# Fitting an antibody to a basic patch on a MarR-type domain

The surface this antibody Fv covers on its target, an HTH marR-type domain-containing protein, is mostly helical and rich in arginine and lysine, with a tyrosine and a histidine among them. All structures and binding outcomes here are computed predictions, and none comes from an experiment.

Target: MTRLEIGVGSLKKAAAEFVKTAHALEKGATVRRREQLFFADMPTLLKTLTSERWRMVEHLKRNGPLSINALARQLGRNYKNVHGDVRRLMEIGLVERLEDGRIRVPYSSIIAELKMAA

Starting design: VH: QVQLVQSGAEVKKPGASVKVSCKASGYTFTNHIMNWVRQAPGQGLEWMGWIFAGDGQTNYAQKVQGRVTMTADTSTSTAYMDLRSLRSDDTAVYYCARFYDWDSDPDDPDGNVWGQGTTVTVSS VL: DIVMTQTPLSLSVTPGQPASISCKSSQSLDDDGDFIYFYWYLQKPGQPPQLLIYEVSNRFSGVPDRFSGSGSGTDFTLKISRVEAEDVGIYYCMQDTDDSSTFGQGTKVEIK

The two are predicted to dock like this:
């Protein structure tokens, strides 16, 4: 079971999570690895994870693995546009290609968290 | 080895139609877009449209919208471009082409392949 | 449709000298800031076009390293560091976005 955490953050936040994990390992705890996807700011996140791309991730998570052809047909979208969105989603690690050429979302759960400082 | 082999030259009168074929081999025909590009004598390249052979989706250039139909026969791995209501300015060499795609192997010369071209002459 | 405008339309080059071709798009190709679907082709006399550069700056299979591409937004450039006899032909830029593809008008390169 693999969990992805999506958020807006800095290298400081990423470094803090690394230190926390190392500390737990030093105490002999079994640490479950978490995959993380951080964007520099909210505009960058929203520009990358558009509503159409997010719908694609949700659909693929429910109905995958799928070929890109099948995904486009099930979404009712233009194949060329879906093909381009898959490229971006694979580059950032939200989607992976299997040996048979089908694609899937490789996470059992995805959690998005935005903390707004007071 | 990817190959695109097109049908032979055609001579047509204004108002007629032409159907150019493009037989693909060496790759999974239904997984790729096929583009059609034409070139009038002494002129530049003009994109006409594409077809995705997997489900028959098409997108046509505005200049030919309404006069062109692109189809694909998956049983023979052959794409077709049918251009109707021909005019003298439709005289051109017509190419089918598989453009480079991001999931192509960039070291494989077959990642970008053009047919040999089909000359269509429209004259009275 | 995105219009691609090449300059110059004709170029006469002494062998061994550099050449540079400009292509401008009518709107930015740097959509989302991640991938730019911009290409350079060479069409030699009597042949179909052949791909030189894919995605702005990457040489396609078999293309000599004297060819280089650069650019972003609306402005793109192909450079040939030393023009050779086999480089003669018509060079086209092309954009290949989600809706359509369009070519520039072409730049004829000759040896003088």
């Amino acid at each position: 079971m693999t969990r992805l955490e999506i958020g807006v953050g800095s290298l400081k936040k990423a470094a803090a999570e690394f230190v926390k994990t190392a500390h737990a390992l030093e105490k002999g705890a079994t640490v479950r690895r978490r995959e993380q996807l951080f964007f520099a700011d909210m505009p960058t996140l929203l520009k990358t994870l558009t509503s159409e791309r997010w719908r694609m991730v949700e659909h693929l998570k429910r109905n995958g693995p799928l070929s890109i052809n099948a995904l486009a047909r099930q979404l009712g979208r233009n194949y060329k546009n879906v093909h381009g969105d898959v490229r971006r989603l694979m580059e950032i690690g939200l989607v992976e290609r299997l040996e048979d050429g089908r694609i899937r979302v490789p996470y059992s759960s995805i959690i998005a968290e935005l903390k707004m400082a007071a | 080895q990817v190959q695109l082999v097109q049908s032979g030259a055609e001579v047509k009168k204004p108002g007629a139609s032409v159907k150019v074929s493009c037989k693909a081999s060496g790759y999974t025909f239904t997984n790729h877009i096929m583009n059609w590009v034409r070139q009038a004598p002494g002129q530049g390249l003009e994109w006409m449209g594409w077809i995705f052979a997997g489900d028959g989706q098409t997108n046509y250039a505005q200049k030919v919208q309404g006069r062109v139909t692109m189809t694909a026969d998956t049983s023979t791995s052959t794409a077709y471009m049918d251009l109707r209501s021909l005019r003298s300015d439709d005289t051109a060499v017509y190419y089918c082409a598989r453009f480079y795609d991001w999931d192509s192997d960039p070291d494989d010369p077959d990642g970008n392949v053009w047919g040999q071209g089909t000359t269509v002459t429209v004259s009275s | 449709d995105i219009v691609m405008t090449q300059t110059p339309l004709s170029l006469s080059v002494t062998p061994g000298q550099p050449a540079s071709i400009s292509c401008k798009s009518s709107q930015s190709l740097d959509d989302d800031g991640d991938f730019i679907y911009f290409y350079w082709y060479l069409q030699k006399p009597g042949q179909p076009p052949q791909l030189l550069i894919y995605e702005v700056s990457n040489r396609f299979s078999g293309v000599p390293d004297r060819f280089s591409g650069s650019g972003s937004g609306t402005d793109f450039t192909l450079k040939i560091s030393r023009v050779e006899a086999e480089d003669v032909g018509i060079y086209y830029c092309m954009q290949d976005t989600d809706d359509s593809s369009t070519f520039g008008q072409g730049t004829k390169v000759e040896i003088k």

Antibody residues carry H: or L: for the heavy or light chain, and unprefixed residues belong to the target. Numbering is sequential along each chain, not by an antibody scheme. Each variant is built on and compared with the reference, the best design so far.

## The rim and the Y79–K80 patch

What happens with H:D55K and L:D34I?

Result: A large predicted loss. H:D55 lies against R73, while L:D34 forms a salt bridge with R88 near the like-charged E91. The variant has no reliable binding geometry, plausibly because it removes two acids and adds a lysine opposite a positive surface.

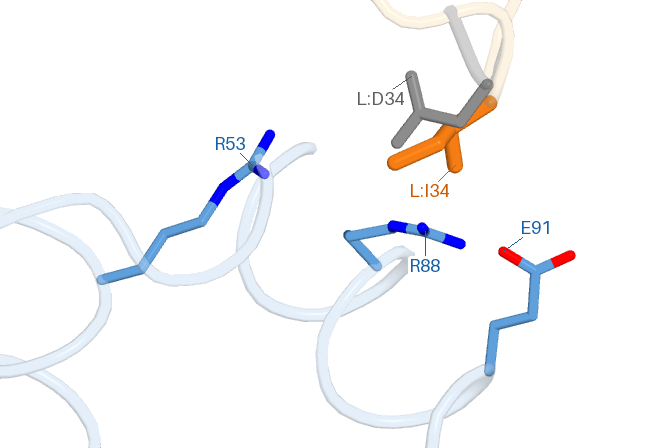
L:D34I overlaid on the reference pose near R53, R88 and E91, with the old side chain gray, the new one orange and target residues blue. In every panel, a dashed line is a polar contact in that particular model; a bond that most other predictions lack is treated as absent in the text.

How do two tryptophans, H:I33W and L:T97W, fare?

Result: Predicted affinity falls sharply. H:I33 rests against Y79 and K80, and the L:T97 backbone hydrogen-bonds to K80. The variant cannot be placed with confidence, perhaps because the bulky rings crowd that lysine.

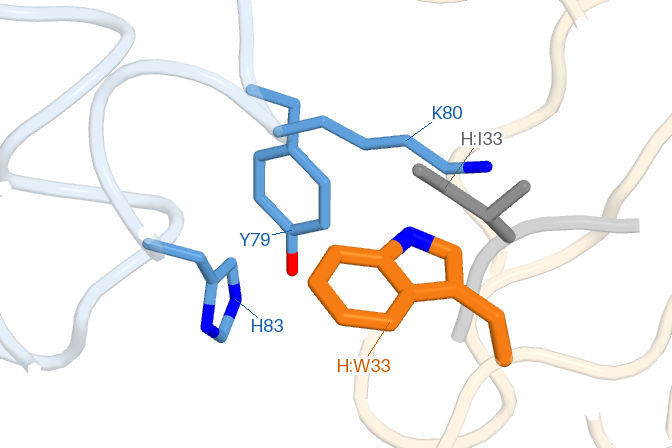
H:I33W with Y79, K80 and H83.

What follows from H:G54A with L:S101G?

Result: This is expected to be a much weaker binder. H:G54 only grazes N69 and R73, as L:S101 does K80. Such faint contacts do not explain why the fit becomes uncertain, though exchanging glycines can alter loop shape.

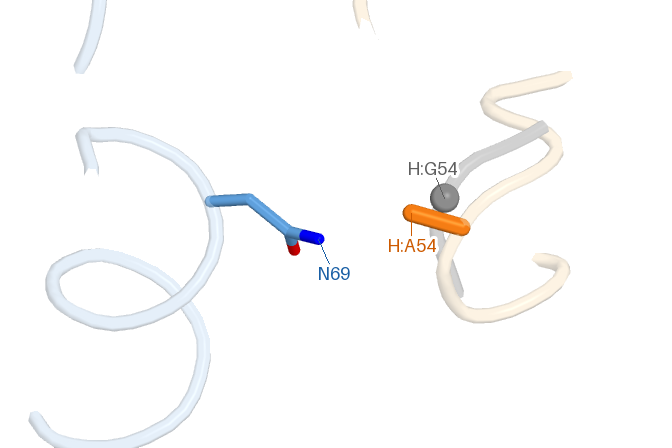
H:G54A overlaid on the reference pose beside N69.

What do H:F52M and L:D98V do together?

Result: A predicted gain, and this becomes the reference. H:M52 keeps the phenylalanine's contacts with N69 and Y79, while L:V98 touches K80 as well as the aspartate's partner, N81. Elsewhere, L:D32 trades its R53 salt bridge for contact with K47, and H:Q57 loses a hydrogen bond to the R77 backbone. A better nonpolar fit around Y79 and K80 may be responsible, but neither edit is isolated.

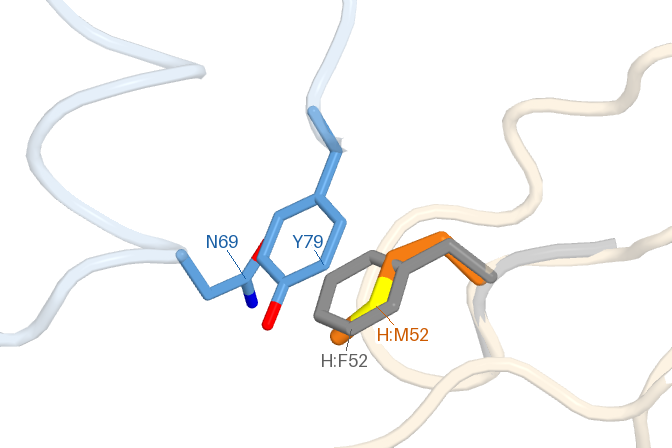
H:F52M with N69 and Y79.

## Charged partners of K80, R87 and R88

How does the interface respond to H:T30A and L:D96E?

Result: The pair is predicted to weaken binding. Either residue at H:30 only brushes N69. L:E96 keeps the K80 salt bridge and also lies along that lysine, while H:I33 loses contact with it. The longer acid may nudge K80 out of position.

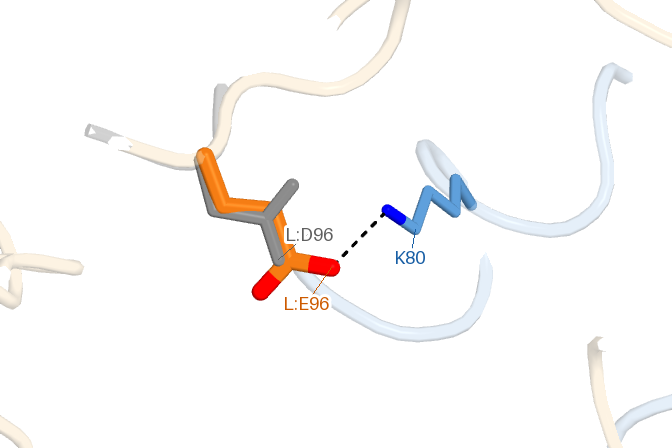
L:D96E beside K80.

What about L:D34Q with L:S101T?

Result: Predicted affinity is essentially unchanged, so the reference stays. L:D34 by now only skims R53 and R88, whereas glutamine settles against R88 and E91. L:101 remains marginal to K80, and H:N31 loses a backbone hydrogen bond to Y79, possibly offsetting the added contact.

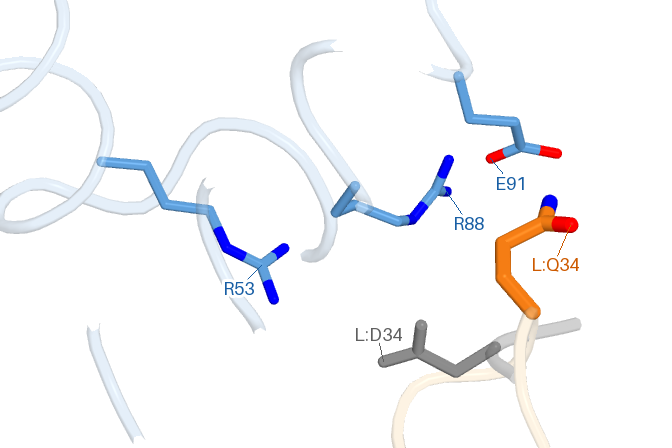
L:D34Q with R53, R88 and E91.

Where do H:D101H and L:E55R lead?

Result: To a steep predicted loss, with no dependable pose. In the reference, H:D101 sits against H83 and L:E55 forms a salt bridge with R87. Arginine at L:55 would probably turn attraction into repulsion, although the histidine may also contribute.

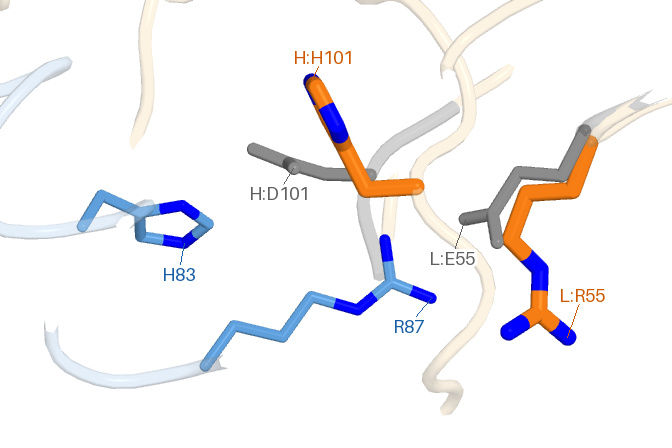
H:D101H and L:E55R overlaid on the reference pose with H83 and R87.

## Aromatic contacts from both chains

What is the effect of L:F35E and L:S101Q?

Result: Binding is predicted to weaken greatly, and no convincing complex emerges. L:F35 spreads across R87, R88 and E91, while L:S101 scarcely reaches K80. Glutamate might seem to suit arginines, but it gives up the ring's broad face and could repel E91.

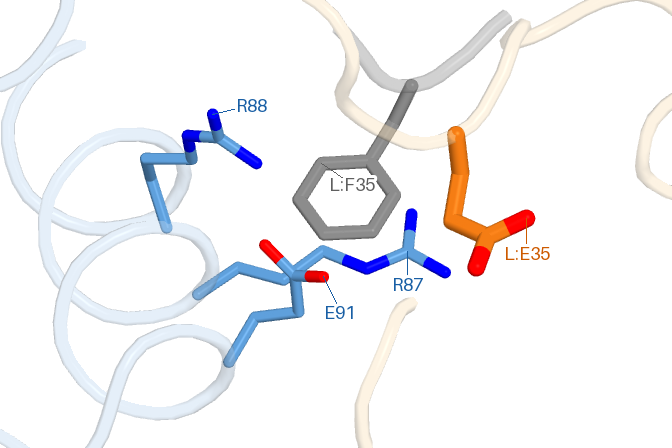
L:F35E overlaid on the reference pose with R87, R88 and E91.

How do H:W50F, H:M52W and H:G54D, all in CDR-H2, perform?

Result: Predicted affinity drops far below the reference. There, H:W50 meets N78 and K80, H:M52 meets N69 and Y79, and H:G54 grazes N69. The variant's placement is unresolved, and redistributing bulk may spoil this loop's fit.

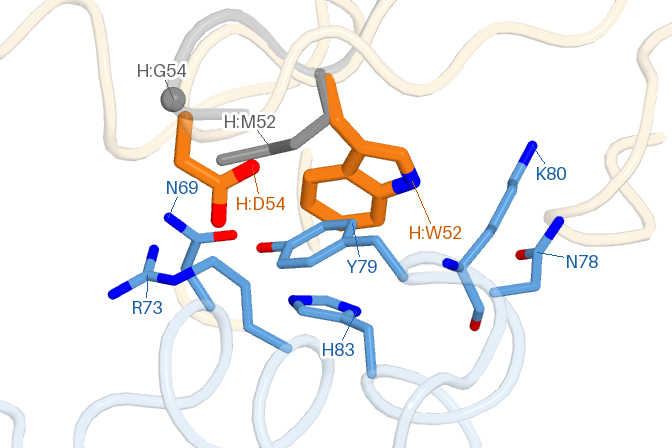
H:M52W and H:G54D overlaid on the reference pose with N69, R73, N78, Y79, K80 and H83.

What comes of L:D34G and L:F35L?

Result: A much weaker binder is expected, with no trustworthy pose. L:D34 has little contact to lose, but leucine may not cover R87, R88 and E91 as the flat ring does. Glycine could also loosen the loop.

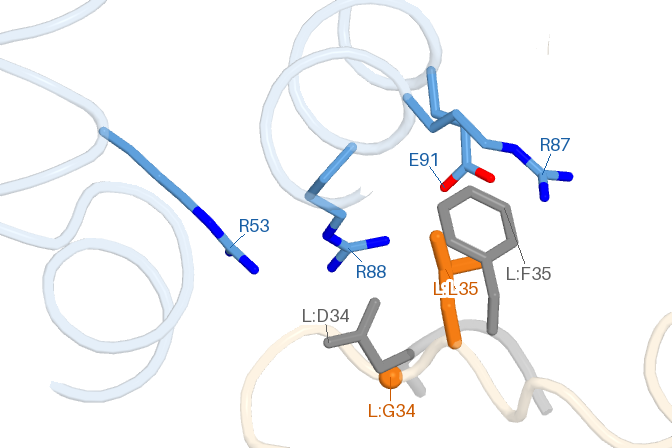
L:F35L and L:D34G with R53, R87, R88 and E91.

## The light-chain loops and their heavy-chain neighbours

How does L:G33D fare alongside L:D96L?

Result: The predicted loss is large, and the binding geometry is uncertain. L:G33 has no stable target contact, whereas L:D96 pairs with the charge of K80. Leucine cannot make that salt bridge, a likely cost.

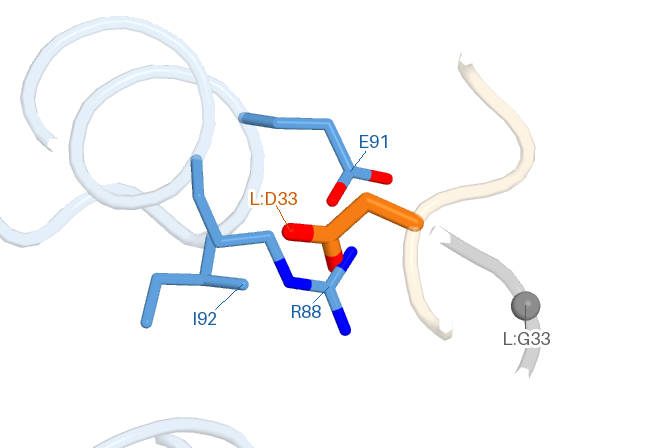
L:G33D overlaid on the reference pose near R88, E91 and I92.

And L:G33D alongside L:T97G?

Result: Predicted affinity rises, and both edits enter the reference. L:D33 forms salt bridges with R53 and R88 and leans against the latter. L:G97 preserves the K80 hydrogen bond, which needs only backbone. The new bridges plausibly supply the gain, and the comparison points to L:D96L as the previous variant's liability.

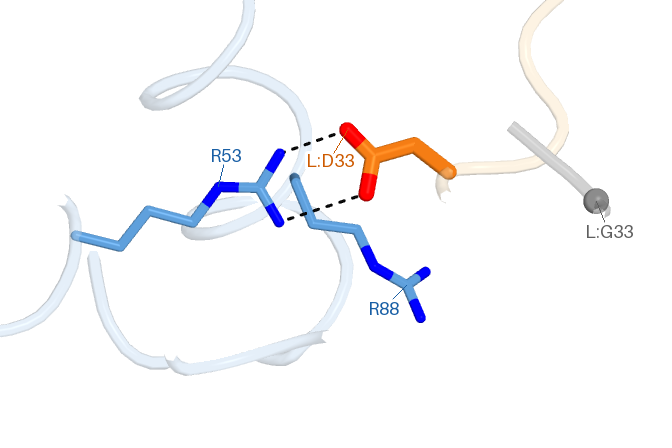
L:G33D with R53 and R88, the earlier binder overlaid on the new pose.

What happens with H:W50I, L:F35L and L:Y37W?

Result: Modelled binding is far weaker. The reference sets H:W50 against K80 and L:F35 against R87, R88 and E91, with L:Y37 hydrogen-bonded to R87. Losing two aromatic side chains and a hydroxyl may be why no clear pose is found.

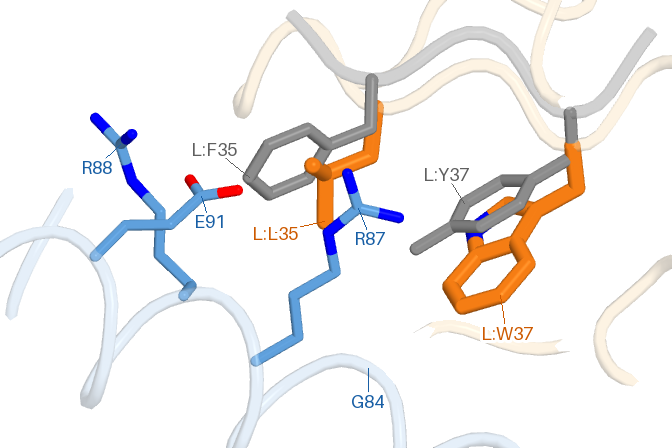
L:F35L and L:Y37W with G84, R87, R88 and E91.

What if H:M52F restores the starting residue while L:V98E adds an acid?

Result: A large predicted loss. H:52 still touches N69 and Y79, and L:98 still touches N81, so the local contacts do not explain it. Farther away, H:D101 loses H83, H:W102 loses I68, and H:D103 exchanges its backbone hydrogen bond to R97 for a salt bridge. This suggests that CDR-H3 sits differently.

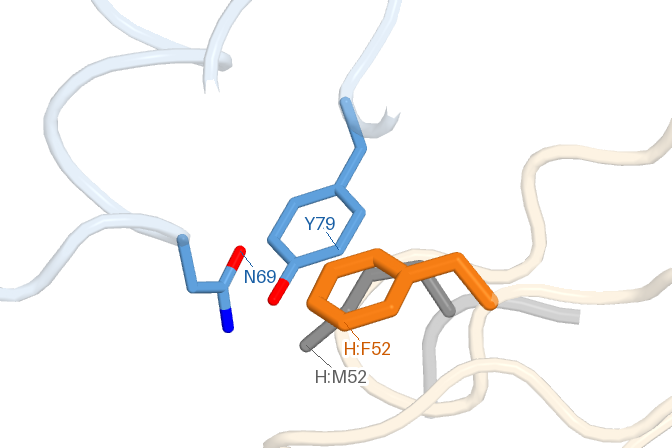
H:M52F with N69 and Y79.

How do H:D101L and L:D96Y compare with the reference?

Result: They are predicted to weaken binding severely, leaving no credible pose. The replaced aspartates contact H83 and bridge to K80, respectively. Every variant altering L:D96 has lost ground, suggesting that both its charge and its length matter, though it never changes alone.

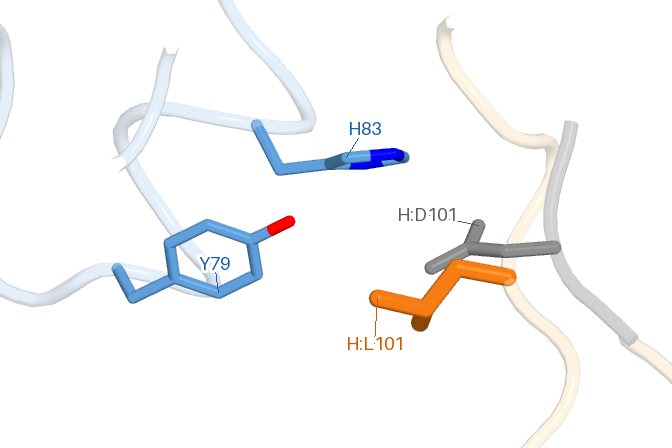
H:D101L with Y79 and H83.

## CDR-H1 and CDR-L1

What do H:N31D, H:I33L and L:D30E bring?

Result: A stronger binder is expected, and all three carry forward. H:N31 only brushes S67 and Y79, but H:D31 makes a backbone hydrogen bond to Y79. H:L33 retains the Y79 and K80 contacts, L:30 has no steady partner before or after, and L:F35 loses touch with R88. A closer fit at Y79 or the added negative charge may help, but the credit cannot be divided.

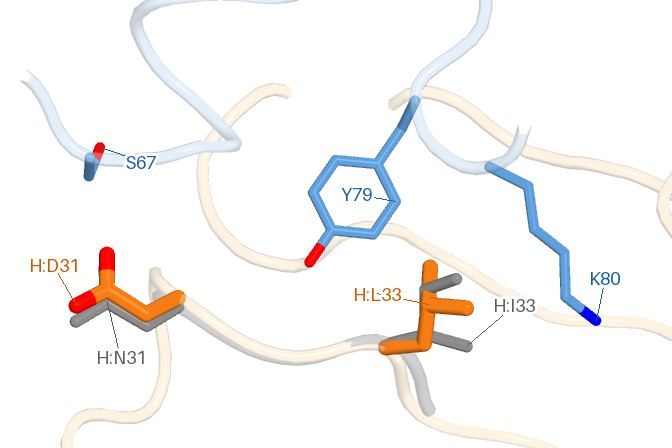
H:I33L and H:N31D with S67, Y79 and K80.

What is the effect of L:D32Y, L:D33N and L:Y37W?

Result: Predicted affinity falls a long way. L:Y32 remains peripheral, skimming R53 as well as K47. L:N33 replaces the R53 and R88 salt bridges with hydrogen bonds, and L:W37 stays against R87 without tyrosine's hydrogen bond. H:W102 loses I68 and H:D103 its hydrogen bond to H83, while contacts form between H:D103 and R97 and between L:F35 and R88. Poorer polar pairing with the arginines is a reasonable explanation.

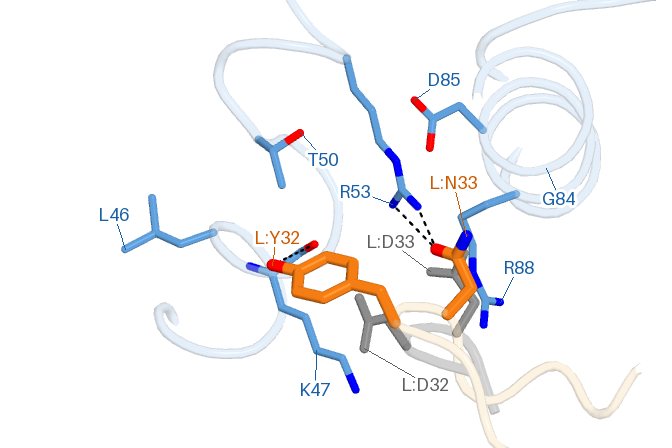
L:D33N and L:D32Y with L46, K47, T50, R53, G84, D85 and R88.

## What this surface wants

The best design combines H:N31D, H:I33L, H:F52M, L:D30E, L:G33D, L:T97G and L:D98V. It is predicted to bind far more strongly than the start, with moderate confidence in the modelled interface.

Final design: VH: QVQLVQSGAEVKKPGASVKVSCKASGYTFTDHLMNWVRQAPGQGLEWMGWIMAGDGQTNYAQKVQGRVTMTADTSTSTAYMDLRSLRSDDTAVYYCARFYDWDSDPDDPDGNVWGQGTTVTVSS VL: DIVMTQTPLSLSVTPGQPASISCKSSQSLEDDDDFIYFYWYLQKPGQPPQLLIYEVSNRFSGVPDRFSGSGSGTDFTLKISRVEAEDVGIYYCMQDGVDSSTFGQGTKVEIK

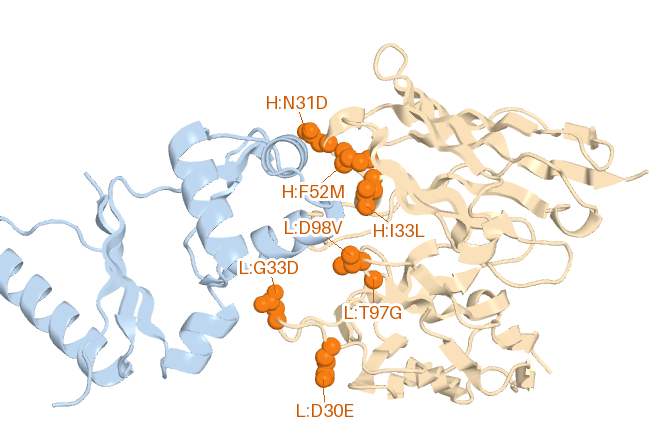
The final complex, with the target pale blue, the binder pale orange and side chains that differ from the start as orange spheres.

The predictions favor acids placed against specific basic residues: L:D96 at K80, L:E55 at R87, and L:D33 at R53 and R88. They also favor keeping the aromatics beside them, with H:W50 on K80, L:F35 over R87 and E91, and L:Y37 hydrogen-bonded to R87. H:W102, never edited, spans I68, H83, V86, R87 and M90, while the flanking H:D101 and H:D103 both meet H83.

Around Y79, the favored design uses medium-sized nonpolar side chains, H:L33 and H:M52. Glycine suffices at L:97, where the backbone makes the bond.

Because edits always come in groups, the cautions are inferences. The predictions argue against adding positive charge, removing or lengthening the acid at L:96, crowding Y79 and K80 with tryptophans, and replacing H:G54 or the interface aromatics. Extra negative charge is no general remedy, and it appears most useful where it reaches a partner without displacing a good contact.